Student: The target is a DUF5666 domain-containing protein from Clostridium: MKMKTFLIAFLISTIAFTQIPKAIFTSNIYKQGIYDISEVLEFNATAKLLTPRNVTSLSITDSNGNQKFYKRFDTIDEIINLGTIKEGDIISIIGKGEIAITRTE

The starting design is a 91-residue minibinder: SNELSAAEISKESAAGIQYAQALLDVSMAEAKLDDSEWEGMTRSEVIKAHLKNLEKDIKAYEKLAKKTGKKNDKRQVVVLKAAYKYYKSLQ

Here is the predicted structure of the unmutated complex.
Amino acid sequence: MKMKTFLIAFLISTIAFTQIPKAIFTSNIYKQGIYDISEVLEFNATAKLLTPRNVTSLSITDSNGNQKFYKRFDTIDEIINLGTIKEGDIISIIGKGEIAITRTE
Amino acid sequence: SNELSAAEISKESAAGIQYAQALLDVSMAEAKLDDSEWEGMTRSEVIKAHLKNLEKDIKAYEKLAKKTGKKNDKRQVVVLKAAYKYYKSLQ
């Protein structure tokens, strides 16, 4: 096992709980974190990985704790529909990549 | 208040399990990539590494949550403990 691999594994296991303020959730670039959705009006969104070779997952958990979406992004430029996102949902992004989340109608 | 309700604990515990599953999925995908951080590691080795990291993180965040009293710090502890328990169940 490479020493570099051991150090990186140490970094990846650490996750900070991040809350989105009660403001409109915007189309933006998101990094690793757990994001509480406090947007009152539900919205649709898509996601894509922006960073090559940075395997990154995105999941959505509803207010009851049930996972309603999961995707591991292995490559850039694949656009994935997240479906409807609503108040009380949690978006979890795990990995080193940057995910562009774009609101749609 | 700064106290977590039973419902909040249940929700954060579910999030912790899902975090552990996603982290394992990402780590195993990276294990197959040349020059990656996880290159060549087996599933068992990855789980052991995550358990060691979670053990450290739980200790650190328990101290932080005690110091700050903040609800979000308490939520983090619940998430990490659930992830740890999940990985232990896989051994």

Where do they meet?

Tutor: The binder's first helix lies across the target's strands and adjoining loops, covering V55, Y70, I90 and I94. The loop after it reaches the target's helix near I8. Every structure and outcome here is computed by a predictive model, not measured in an assay.

Student: What does A22Y do in the first helix?

Tutor: It is expected to reduce affinity sharply. The alanine nestles against target Y70 and I94, whereas the mutant cannot be placed reliably. There is probably no room for a ring.

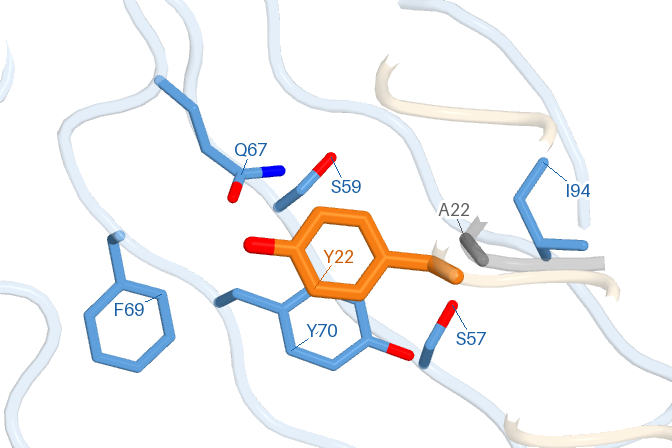
A22Y overlaid on the earlier pose, with the old side chain gray, the new orange, and target residues including Y70 and I94 blue. Each close-up shows one of several predicted models, with close polar atoms joined by dashes; only those that persist from model to model count as bonds in the text.

Student: And D25N/V26M, further along?

Tutor: Binding is predicted to be far weaker, with no dependable pose. Binder D25 hydrogen-bonds to target Y70 and forms a salt bridge with R72, while binder V26 rests on target V55, T56 and S57. Either losing the charge or lengthening the hydrophobic side chain could be responsible.

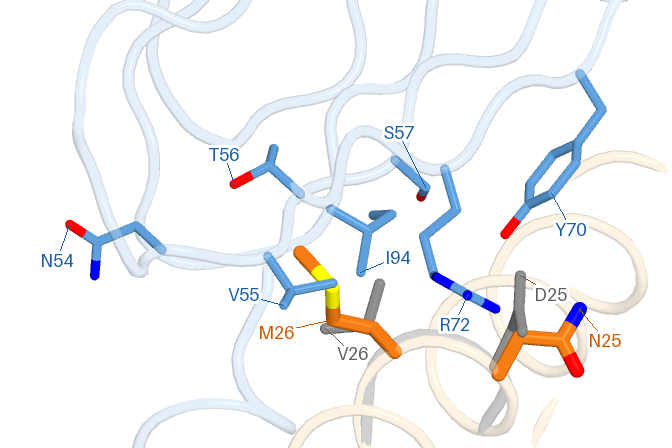
D25N/V26M overlaid on the earlier pose, with target V55, Y70 and R72.

Student: What about N53E in the second helix?

Tutor: Predicted affinity hardly changes. A hydrogen bond to target S13 gives way to a salt bridge with K4, but the pose shifts and binder R75 loses its bridge to target D36. These may cancel out.

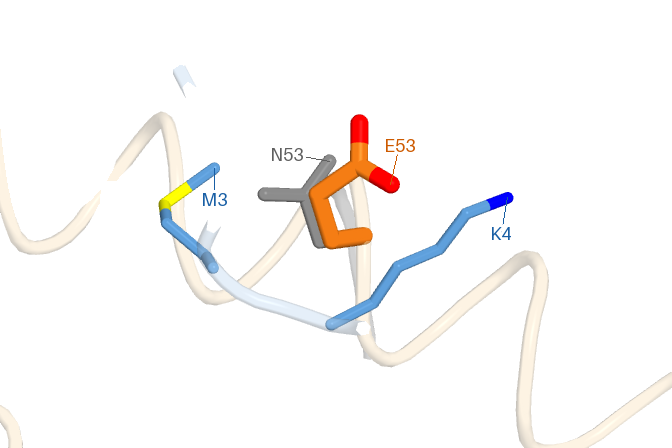
N53E near target M3 and K4, with the old binder overlaid on the new pose.

Student: How does L23Q/W38F fare?

Tutor: It is predicted to bind more tightly and becomes the incumbent. Leucine contacts target I12 and I94, whereas glutamine only grazes I94. In the loop, the smaller ring moves from target A9 to L7 and L11, a suitably greasy patch. The binder resettles, bringing its V26 against target R72, but neither mutation can be credited alone.

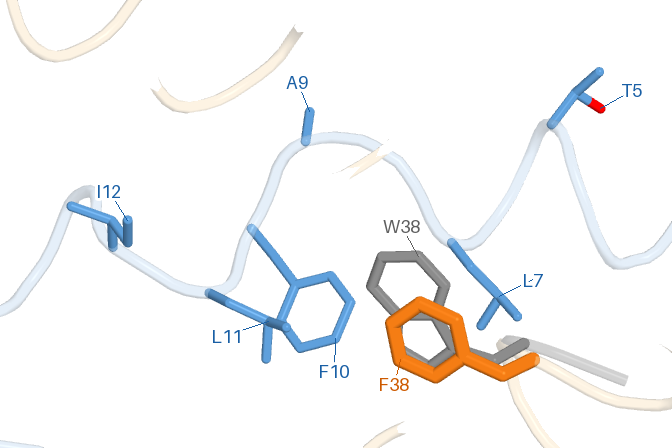
W38F with target L7, A9 and L11.

Student: What if A29I is added to the first helix?

Tutor: A large drop in affinity is expected. Isoleucine still touches target V55 and R72, but binder A22 leaves target Y70, and binder V26 leaves target V55 and S57. The extra bulk seems to lever the helix out of place.

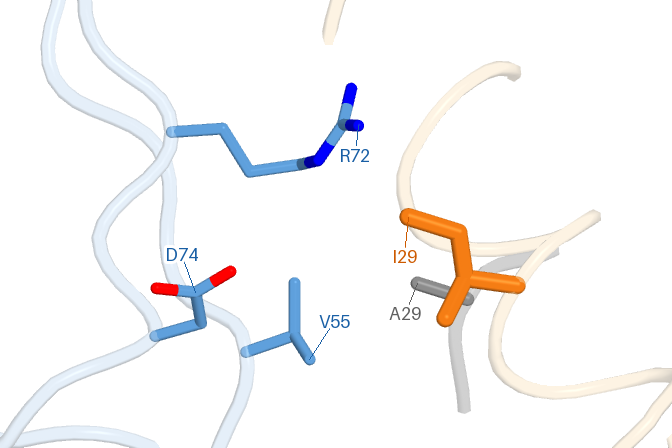
A29I with target V55 and R72.

Student: And F38I/D57L?

Tutor: This mutant is predicted to bind far more weakly, and its placement is uncertain. It removes the ring lying against target L7 and L11, plus a second-helix charge with no consistent partner in the incumbent. Lost aromatic packing is plausible, though the effects cannot be separated.

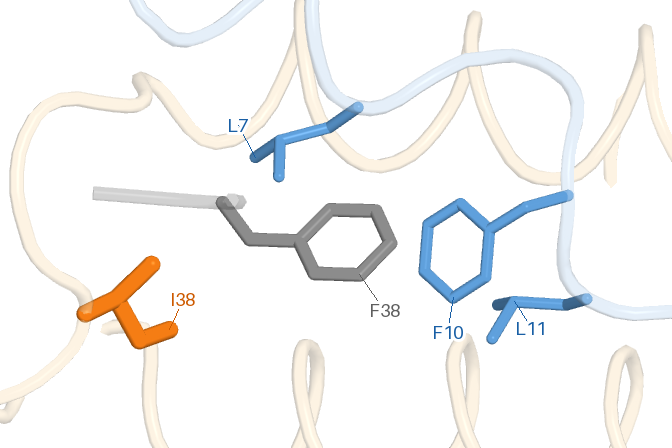
F38I overlaid on the earlier pose, with target L7, F10 and L11.

Student: What happens with K11A, early in the first helix?

Tutor: It is expected to reduce affinity greatly. Lysine lies along target S63 and I90 and hydrogen-bonds to the G88 backbone. Alanine keeps none of this, suggesting that the position needs reach and a hydrogen-bond donor.

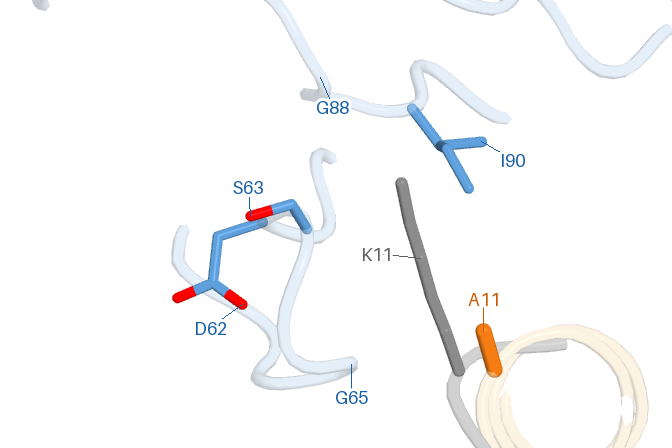
K11A with target S63, G88 and I90.

Student: And next door, E12L?

Tutor: Tighter binding is predicted, so it joins the incumbent. Glutamate rests on target F17, while leucine merely brushes I90 in a shifted pose. A nonpolar residue may suit these hydrophobic neighbors, but the contacts do not clearly explain the gain.

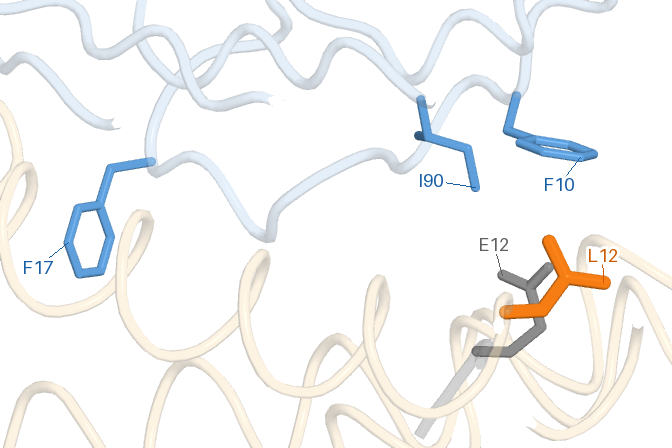
E12L with target F17 and I90.

Student: What comes of E37D/Q76F?

Tutor: Expected affinity stays about level. The shorter acid in the loop retains the salt bridge to target K96 and meets I8. In the third helix, phenylalanine reaches target F17 where glutamine has no regular partner, yet the pair brings no net benefit.

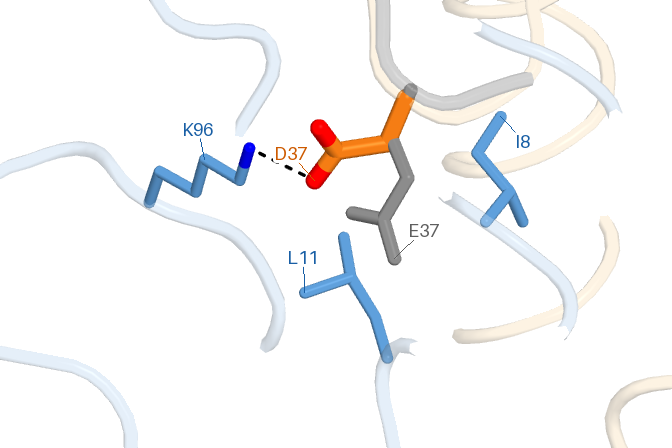
E37D near target I8 and K96, with the old binder overlaid on the new pose.

Student: How about D57T?

Tutor: It is predicted to bind about as tightly. In the current incumbent, the aspartate hydrogen-bonds to target S13, whereas threonine just skims I12 as the pose shifts. That bond appears dispensable.

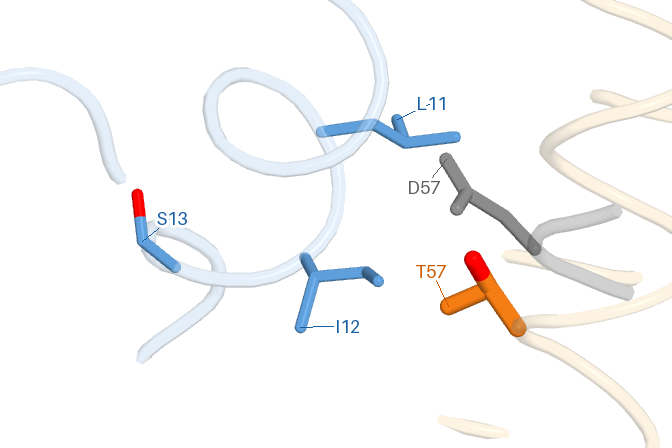
D57T with target I12 and S13.

Student: And Y61F/Q76V, in the second and third helices?

Tutor: No real change in affinity is expected. Neither position holds a lasting target contact before or after. The pose moves and binder E37 loses its salt bridge to target K96, without evident cost.

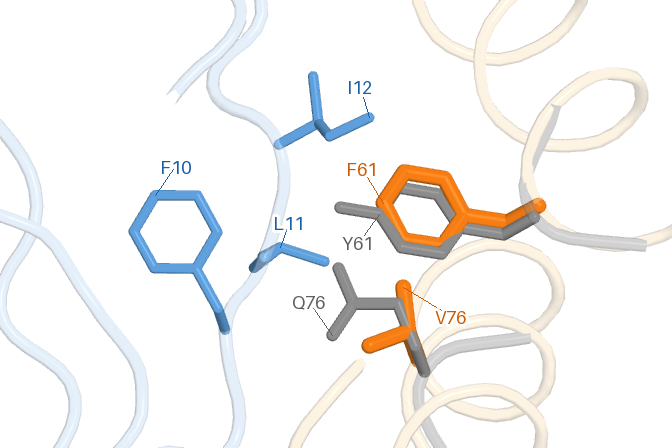
Y61F/Q76V with target F10, L11 and I12.

Student: What does D57E do?

Tutor: Predicted binding is again similar. The longer acid trades the hydrogen bond to target S13 for packing against L11, with some rearrangement elsewhere. Aspartate, threonine and glutamate all seem acceptable here.

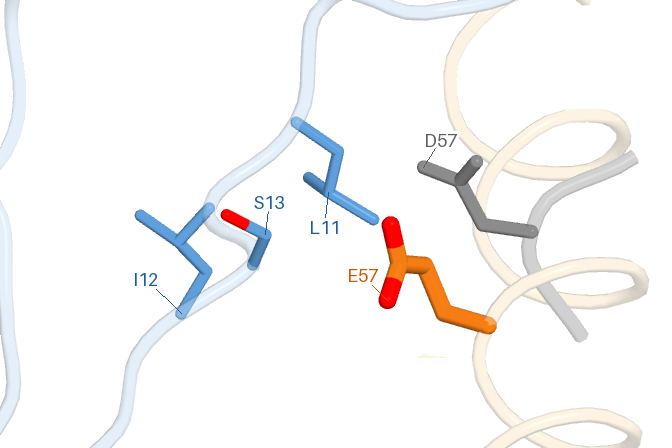
D57E with target L11 and S13.

Student: What about V26F/E37I?

Tutor: Much weaker binding is predicted. Valine sits on target V55 and S57, but phenylalanine lands on I94 and G95, and the helix loses packing against target Y70 and R72. Isoleucine also forfeits the salt bridge to target K96. The ring may displace the helix, though both mutations could contribute.

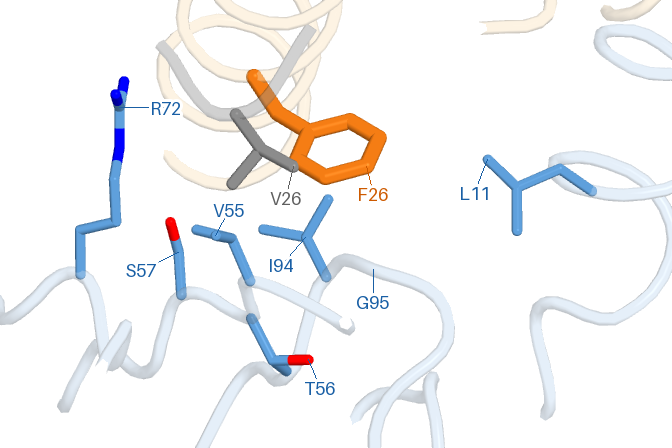
V26F with target V55, S57, I94 and G95.

Student: And K11Q/A15V?

Tutor: The pair is expected to enhance affinity and is carried forward. Glutamine gives up lysine's salt bridge to target D36, but keeps the S63, I90 and G88 contacts and adds a hydrogen bond to the D62 backbone. Where alanine scarcely reaches target T61 and I90, valine settles against both and I34. Better hydrogen bonding, fuller packing or both could explain it.

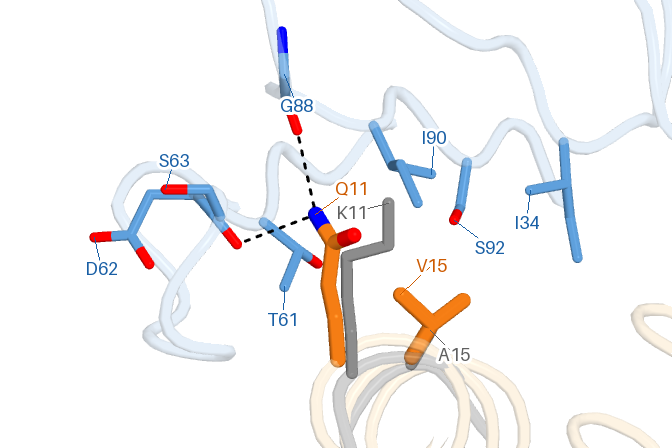
K11Q/A15V with target I34, T61, D62, G88 and I90.

Student: How does L33V/D35T fare in the loop?

Tutor: Modelled affinity is essentially unchanged. Binder position 33 loses only glancing contact with target R53 and V55, and position 35 has no steady partner either way.

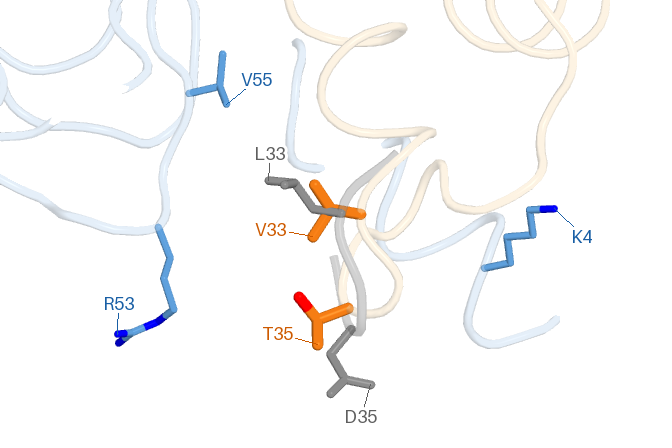
L33V/D35T with target R53 and V55.

Student: And Q76V/L80R in the third helix?

Tutor: It is predicted to bind much like the incumbent. Valine loses glutamine's hydrogen bond to the target I15 backbone and only grazes T18. Arginine, like leucine, touches the target lightly, so this edge seems tolerant.

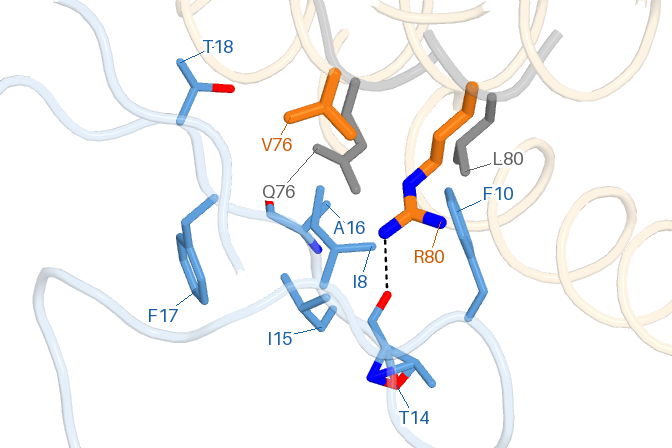
Q76V/L80R with target I15, A16 and T18.

Student: What about D25Y/H50N?

Tutor: It is expected to reduce affinity severely, leaving no trustworthy pose. Tyrosine puts a bulky neutral ring where aspartate engages target Y70 and R72. Binder H50, in the second helix, only brushes target I12, so D25Y is the likelier cause, although it is not isolated.

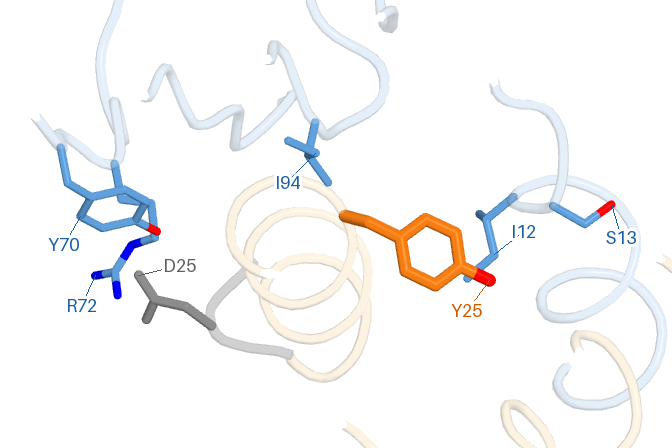
D25Y overlaid on the earlier pose, with target Y70 and R72.

Student: Which design comes out best overall?

Tutor: The one carrying K11Q/E12L/A15V/L23Q/W38F, predicted to bind far more tightly than the start, with a confidently modelled interface: SNELSAAEISQLSAVGIQYAQAQLDVSMAEAKLDDSEFEGMTRSEVIKAHLKNLEKDIKAYEKLAKKTGKKNDKRQVVVLKAAYKYYKSLQ

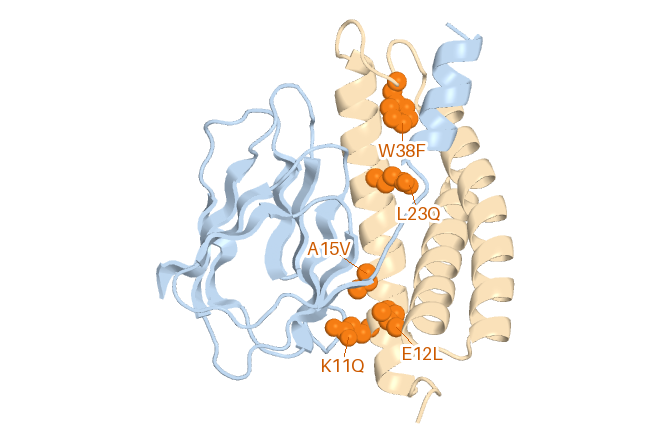
The final complex, with the target pale blue, the binder pale orange, and side chains that differ from the start as orange spheres.

Student: So what does this target want from a binder?

Tutor: The predictions favor a closely fitted first helix. Binder position 11 needs a long hydrogen-bond donor that reaches the target backbone at G88, and binder Q18 adds polar contacts to target T61 and G65. Leucine is favored at 12. Valine at 15, over target I34 and I90, is favored together with glutamine at 11, as is glutamine at 23 together with phenylalanine at 38 in the loop.

Around target V55, Y70 and R72, the predictions favor alanines at binder positions 22 and 29, aspartate at 25 and a compact valine at 26, although the evidence for those last two comes from paired mutations. Several positions in the loop and other helices accept substitutions without gain. Avoid trimming position 11 to alanine, removing the charge at 25, or crowding positions 22, 26 and 29 with larger side chains.